# Refining a minibinder against Cas2

The target is the CRISPR-associated endoribonuclease Cas2. Its site is a mostly hydrophobic surface of β-strands, bordered by polar and charged loops.

Target sequence: MYIILVYDIQVERVAKVCKYLRQHLNWIQNSVFEGQLTKAQFARVKSGLAALTDPEKDSIIIYQLRDARWMNKEVMGVDKNPATNLL

Starting 93-residue binder: SKKKLRKKMLKLIDDFRKDFAGLKNKKKLDQAAVIVMIVVKYVFENLDEENIESAIKILENLKKKLTKSYPEHADKIKRFFDKVIELFKKLNQ

In silico complex, binder last:
Amino acid sequence: MYIILVYDIQVERVAKVCKYLRQHLNWIQNSVFEGQLTKAQFARVKSGLAALTDPEKDSIIIYQLRDARWMNKEVMGVDKNPATNLL
Amino acid sequence: SKKKLRKKMLKLIDDFRKDFAGLKNKKKLDQAAVIVMIVVKYVFENLDEENIESAIKILENLKKKLTKSYPEHADKIKRFFDKVIELFKKLNQ
Repeated sequence: MYIILVYDIQVERVAKVCKYLRQHLNWIQNSVFEGQLTKAQFARVKSGLAALTDPEKDSIIIYQLRDARWMNKEVMGVDKNPATNLL
Repeated sequence: SKKKLRKKMLKLIDDFRKDFAGLKNKKKLDQAAVIVMIVVKYVFENLDEENIESAIKILENLKKKLTKSYPEHADKIKRFFDKVIELFKKLNQ
């Protein structure tokens, strides 16, 4: 699966989060990462991000390509725009 | 003419960035332009109906977020995304 990841992470955690993401994805710019992952790799990345982030203060948006029936927009942390839900 | 559709999309992205080049608070607009560029390049490297449909859904999501963040520029933002989405729909024919 192809992943585009966008984040807004508090300054005290951002260095660790960036270091972690560089191990799995390519940094592009403006807090944007992309890359090809297996399902198992993606599950591990999400688990590691959950351990490094604060769901009350941090925001991670993940876009997936390949499953057109479901846009897998995943938000880790604060979702300020819930109007992007299905339907 | 898939090469022409890609070129049109890339030009639309460039024009979008230029339209907002002087805006002080353009971080989310620049971020969105980068995301659209990645999506366009990936879809043209991996042409299939599922990726085109996913690209359209990503663009719809970005359009909604940006029009909320920049209500004074909503018409320009909507025009950009609607044009790119229409080109993806042509590609899916």

Every structure and outcome here is a computed view of the interface, and none comes from an experiment.

At the start, binder helix 2 lays Ile35, Ile38 and Tyr42 across the strands around target Tyr2 and Ile4, while helix 3 sets Ile58 against target Tyr63 and Leu65. Each candidate makes a few swaps in the current lead, the best design so far. Residues belong to the binder unless marked as the target's.

## 1. p.Glu53Tyr + p.Lys57Phe

Of the starting design and this candidate, neither is predicted to bind clearly better. Lys57 only grazes target Arg69, whereas Phe57 rests on target Met71. Position 53 makes no lasting contact either way. Lys65 also gains a salt bridge to target Asp79, but the added contacts bring no evident benefit.

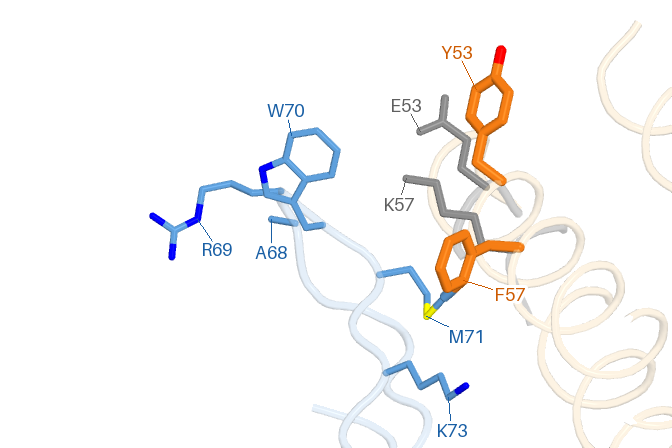
Swaps p.Glu53Tyr + p.Lys57Phe near target Arg69, Trp70 and Met71, with old side chains gray, new ones orange and target residues blue. Each close-up shows one of several predicted models, with close polar atoms joined by dashes; the text counts only contacts that most of the models share.

## 2. p.Tyr42Phe + p.Ala55Asp

With these swaps, the interaction is predicted to be disfavoured. The binder adopts a different pose, and ring 42, now lacking its hydroxyl, leaves target Tyr2 for target Asp67, Ala68 and Met71. Asp55 puts a charge where alanine brushed target Leu65. Either change could be responsible, and neither is kept.

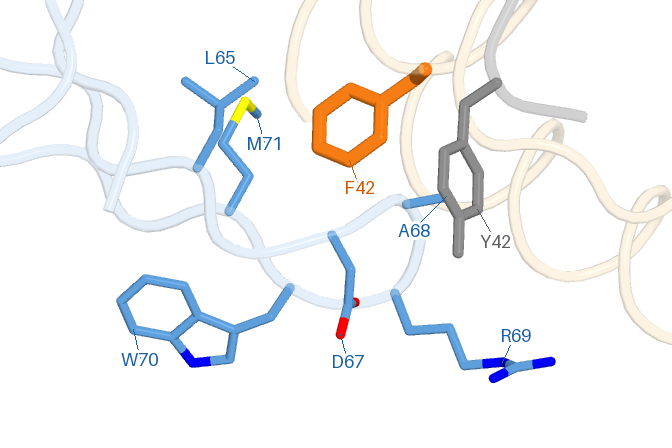
Swap p.Tyr42Phe near target Leu65, Asp67, Ala68 and Met71, with the old binder overlaid on the new pose.

## 3. p.Ile35Val + p.Lys65Arg

Introducing this pair raises predicted affinity, making it the current lead. The smaller Val35 keeps target Ile4 but releases target Val6 and Val32. Lys65 sits near the like-charged target Lys73, whereas Arg65 lies against target Ile61, which may ease repulsion. Gln31 gains a hydrogen bond to the backbone of target Tyr7, while Asn51 loses one to that of target Arg66.

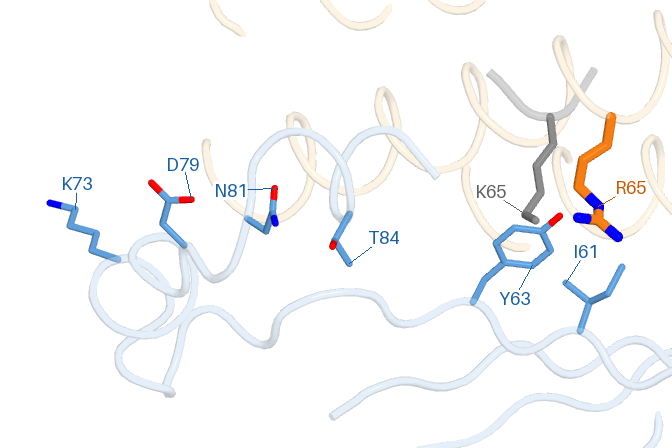
Swap p.Lys65Arg near target Ile61, Tyr63 and Lys73.

## 4. p.Lys4Glu + p.Gln31Glu + p.Asn51Asp

This candidate shows essentially no change in computed affinity. Glu31 gives up glutamine's packing against target Val6 and its bond to target Tyr7, while Asp51 gains a hydrogen bond to the backbone of target Arg66. Loss and gain may cancel. Position 4 stays off the interface.

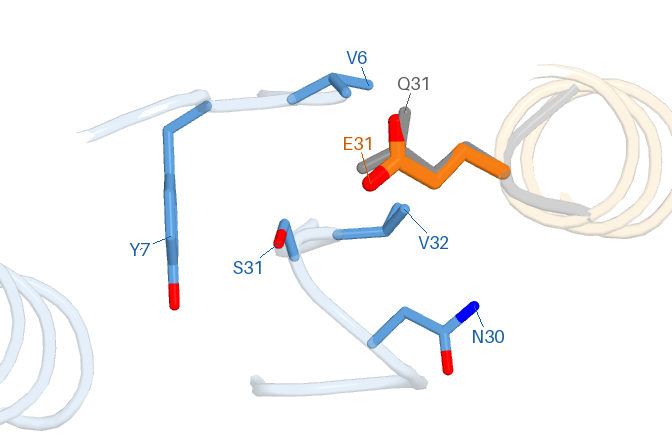
Swap p.Gln31Glu near target Val6, Tyr7 and Ser31, with the old binder overlaid on the new pose.

## 5. p.Asp48Ser + p.Glu53Tyr

Between the current lead and this candidate, the prediction favours neither. Ser48 loses only a glancing touch on target Ala68, and position 53 again finds no steady partner.

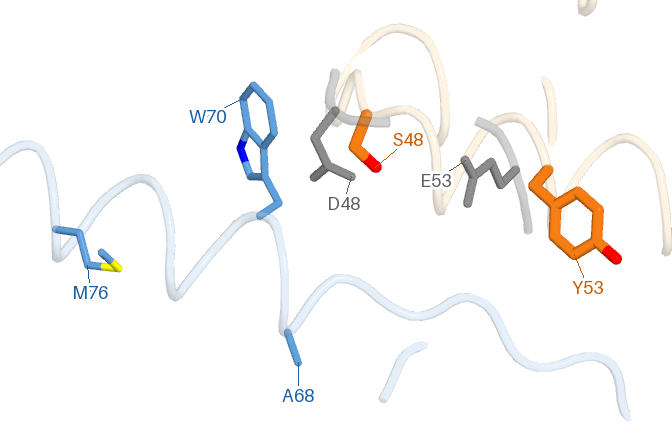
Swaps p.Asp48Ser + p.Glu53Tyr with target Ala68, Trp70 and Met76.

## 6. p.Asn61His + p.Lys64Gln

Under these swaps, the modelled interaction is favoured, and both are carried forward. His61 preserves asparagine's hydrogen bond to target Tyr63, adds one to target Lys73, and reaches target Ile61 and Ala83. A polar ring plausibly suits this spot because it can both pack and bond. Gln64 may also help, meeting target Ala83 where lysine has no partner.

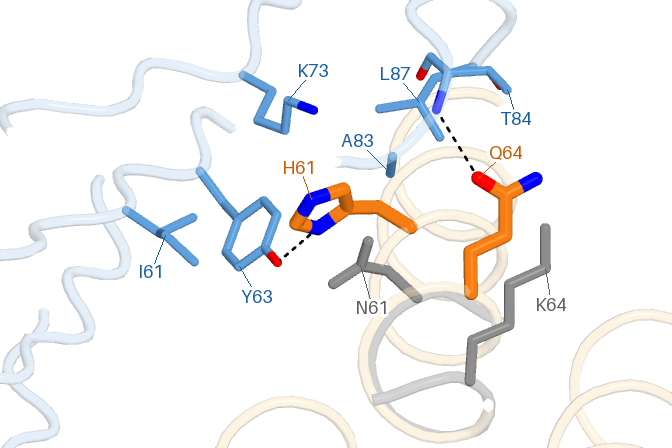
Swaps p.Asn61His + p.Lys64Gln near target Ile61, Tyr63, Lys73 and Ala83.

## 7. p.Val34Thr + p.Lys57Asn

Introducing these swaps leaves predicted affinity about level. Thr34, similar in shape to valine, adds a hydrogen bond to target Gln29 but loses contact with target Val32, apparently an even trade. Position 57 only skims the target with either side chain.

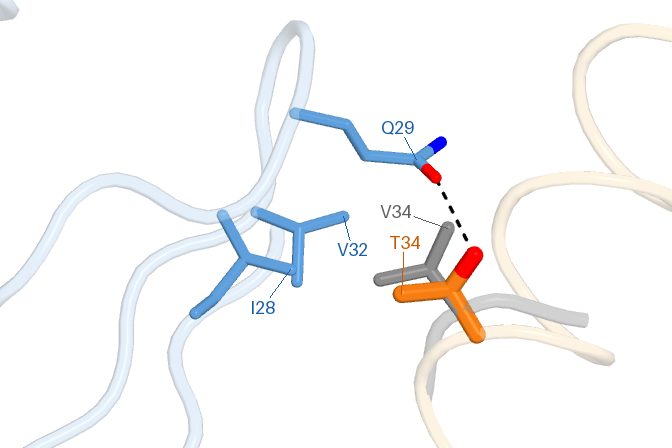
Swap p.Val34Thr near target Ile28, Gln29 and Val32.

## 8. p.Arg17His + p.Gln64Arg

This pair yields no real change in computed affinity. His17 drops a faint contact with target Gln29, and Arg64 lets go of target Ala83. That loss costs so little that His61 seems the likelier contributor in candidate 6.

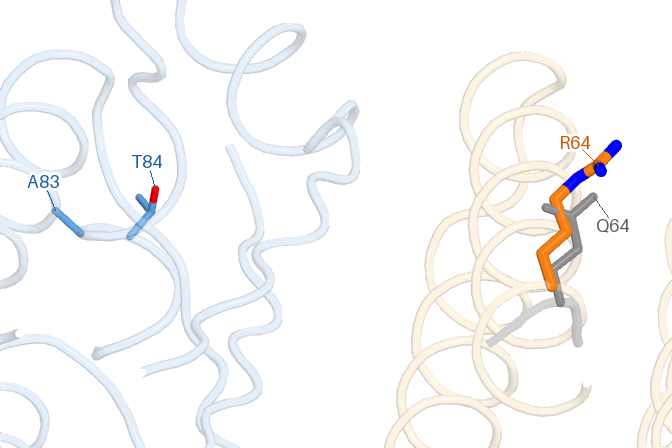
Swap p.Gln64Arg with target Ala83 and Thr84.

## 9. p.Lys57Arg + p.Arg65Ile

Neither this candidate nor the current lead is the clearly better predicted binder. Arg57 makes no steady contact, and Ile65 merely brushes target Ile61, where arginine packs. The pose shifts, bringing Gln31 against target Asn30 and Val35 against target Val32, which may compensate.

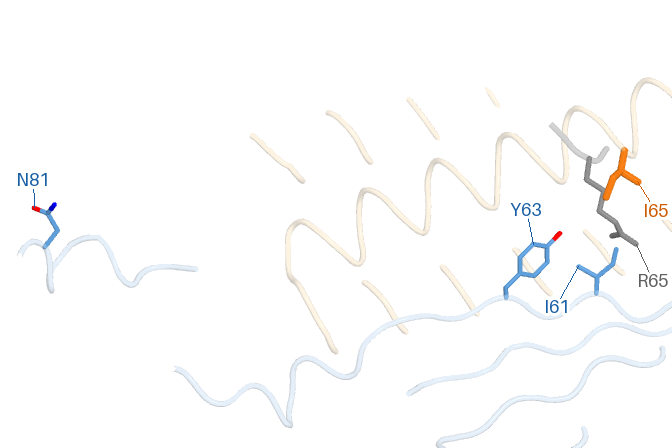
Swap p.Arg65Ile near target Ile61, Tyr63 and Asn81.

## 10. p.Val34Ala + p.Leu62Gln

With this pair, the interaction is predicted to be favoured, and it becomes the current lead. Ala34 retains target Gln29 and Val32 with less bulk, perhaps helping Ile38 make its added contact with target Glu34. Gln62 lies against target Tyr63 as leucine does, but its amide also forms a hydrogen bond there. The two contributions cannot be separated.

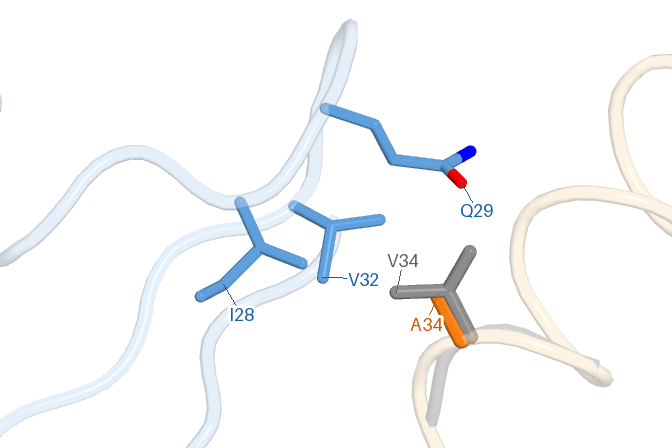
Swap p.Val34Ala near target Ile28, Gln29 and Val32.

## 11. p.Lys28Arg + p.Val39Leu + p.Lys57Arg

Introducing these swaps raises modelled affinity, and all three are kept. Arg28 trades lysine's faint touch on target Asn81 for a salt bridge with target Asp8. The longer Leu39 settles on target Ile4, which valine scarcely reaches. Arg57 leaves target Met71, so it seems the least likely contributor. In the shifted pose, Gln31 leaves target Val6 and bonds to target Ser31, and Tyr42 meets target Ala68.

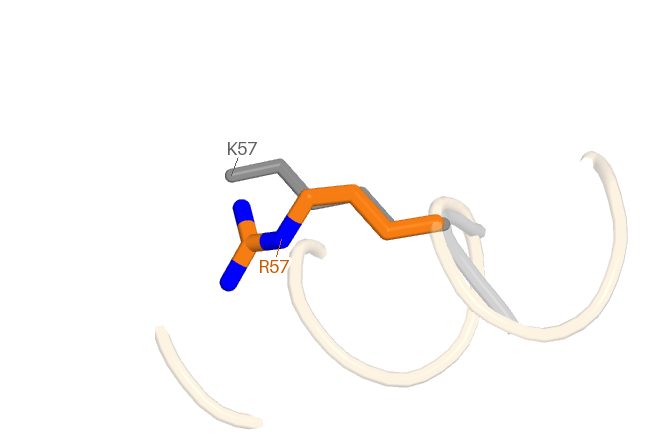
Swap p.Lys57Arg, with the old binder overlaid on the new pose and no target residue near enough to draw.

## 12. p.Tyr42Leu + p.Ile58Arg

This candidate shows a large loss in predicted affinity. In the current lead, Tyr42 touches target Tyr2, Leu65 and Ala68 and bonds to the backbone of target Arg66, while Ile58 covers target Tyr63 and Leu65. The candidate cannot be placed reliably, so its contacts are unknown. Removing a ring and adding a charge probably disrupts this hydrophobic patch.

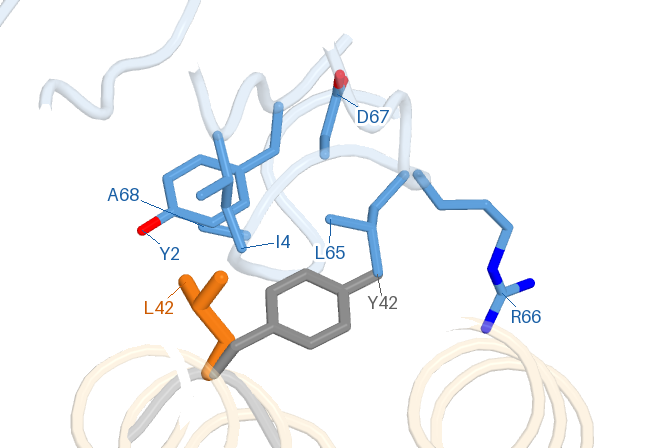
Swap p.Tyr42Leu near target Tyr2, Leu65 and Arg66, with the candidate overlaid on the earlier pose.

## 13. p.Arg6Tyr + p.Lys8Glu

Of this candidate and the current lead, neither is expected to bind appreciably better. Both positions lie on helix 1, without steady target contact before or after.

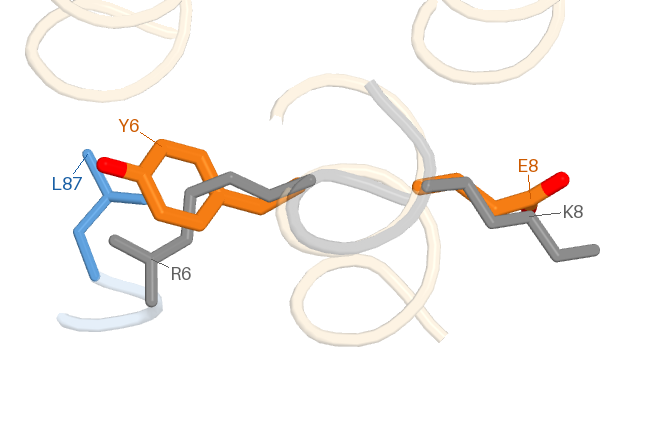
Swaps p.Arg6Tyr + p.Lys8Glu with target Leu87.

## 14. p.Gln31Val + p.His61Phe

Under these swaps, the modelled interaction is strongly disfavoured. Val31 touches target Val6 and Val32 but cannot replace glutamine's hydrogen bonds to target Tyr7 and Ser31. Phe61 still meets target Tyr63, without histidine's bond, and as the pose shifts Gln62 loses its bond there too. Hydrophobic contact appears a poor substitute for these polar links.

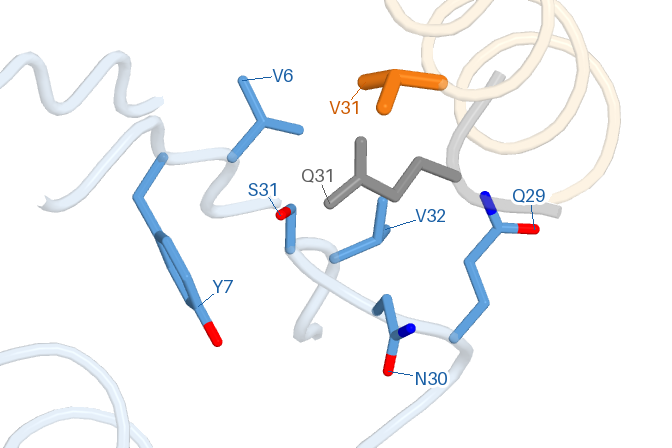
Swap p.Gln31Val near target Val6, Tyr7, Ser31 and Val32.

## 15. p.Gln31Ile + p.Ile38Gly

Introducing this pair sharply lowers predicted affinity. Ile31, like valine, packs without hydrogen bonding. Gly38 removes a side chain spanning target Tyr2, Ile4, Ile28 and Glu34, offers only a backbone bond to target Tyr2, and may loosen the helix. The binder shifts, and Arg28 loses its salt bridge.

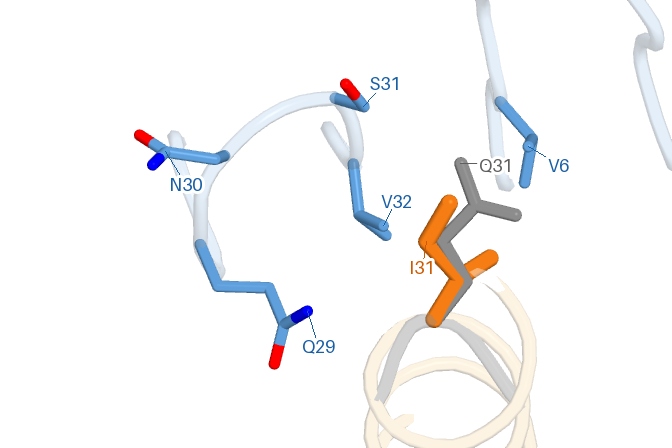
Swap p.Gln31Ile near target Val6, Ser31 and Val32, with the old binder overlaid on the new pose.

## 16. p.Lys27Gly + p.Ala34Arg

These swaps bring a large drop in computed affinity. Gly27 forfeits lysine's salt bridge to target Asp8. Arg34 bonds to target Gln29, but the pose moves and Ile38 parts from target Tyr2 and Ile28, suggesting that arginine is too bulky here.

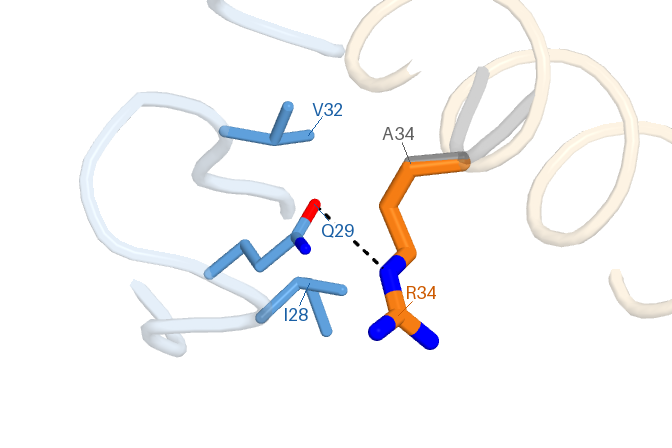
Swap p.Ala34Arg near target Ile28, Gln29 and Val32, with the old binder overlaid on the new pose.

## 17. p.Leu59Ala + p.Glu60Gln

Between this candidate and the current lead, predicted binding is about equal. Although both positions lie on helix 3, neither engages the target with its old or new side chain.

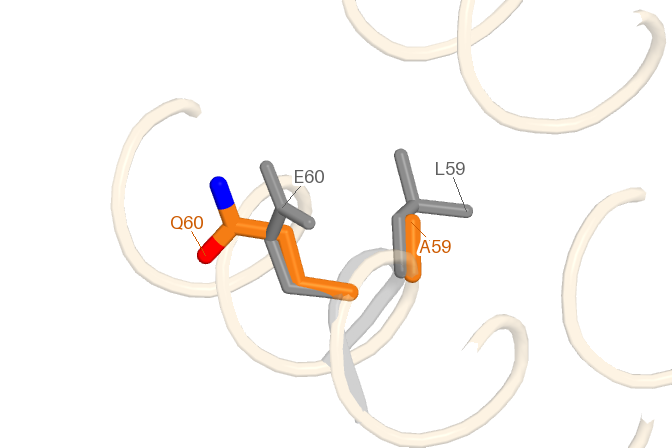
Swaps p.Leu59Ala + p.Glu60Gln, with no target residue near enough to draw.

## 18. p.Asn51Ser + p.Lys89Arg

With this pair, the modelled interaction is largely unaffected. Ser51 bonds to target Arg66 just as asparagine does, and position 89, on helix 4, stays out of contact. Asp48 gains a salt bridge to target Arg69, while Gln62 loses packing against target Tyr63.

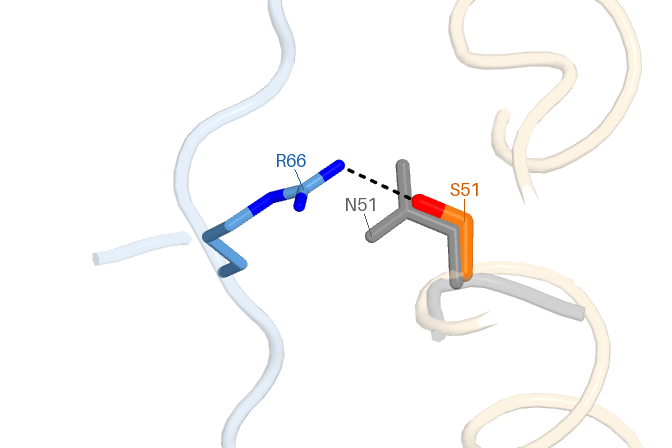
Swap p.Asn51Ser beside target Arg66.

## 19. p.Ile38Leu + p.His61Leu

Introducing these leucines greatly lowers predicted affinity. Leu38, branched differently from isoleucine, misses target Tyr2. Leu61 abandons target Ile61 and Tyr63, hydrogen bond included, for target Lys73. The pose shifts, breaking Arg28's salt bridge and Tyr42's bond to target Arg66. Either swap could drive the loss.

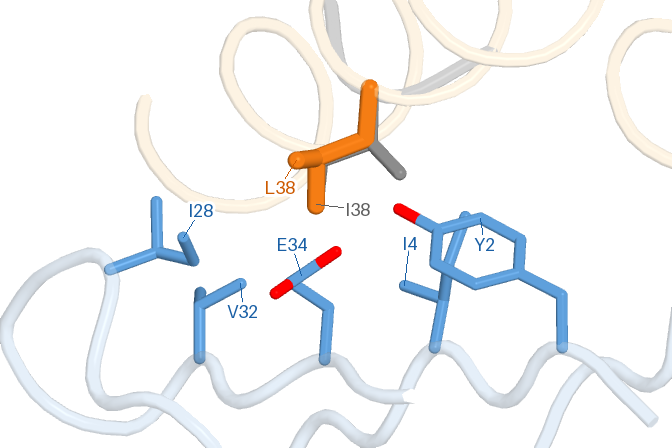
Swap p.Ile38Leu near target Tyr2, Ile4, Ile28 and Glu34, with the old binder overlaid on the new pose.

## What Cas2 wants from a binder

The best design is candidate 11, which also carries the swaps from candidates 3, 6 and 10. It is predicted to bind far better than the start, with a confidently modelled interface.

Final sequence: SKKKLRKKMLKLIDDFRKDFAGLKNKKRLDQAAAVVMILVKYVFENLDEENIESAIRILEHQKQRLTKSYPEHADKIKRFFDKVIELFKKLNQ

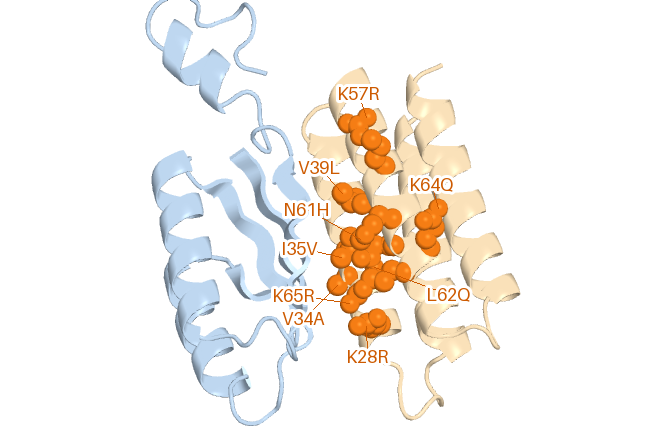
The final complex, with the target pale blue, the binder pale orange and side chains changed from the start as orange spheres.

The predictions favour a hydrophobic centre, with Ile38, Leu39, Tyr42 and Ile58 covering target Tyr2, Ile4, Tyr63 and Leu65. Around it they favour hydrogen-bonding side chains: Gln31 for target Tyr7 and Ser31, and His61 and Gln62 for target Tyr63. Position 34 appears best kept small. At the edges, the favoured design pairs opposite charges, with Lys27 and Arg28 meeting target Asp8, and Asp48 and Glu50 meeting target Arg66.

The predictions argue against purely hydrophobic residues at 31 and 61, replacing Ile38 or Tyr42, charges at 55 or 58, bulk at 34, and glycine in helix 2. Each caution rests on combined swaps, so individual blame is uncertain. Swaps at positions with little target contact offer little predicted benefit.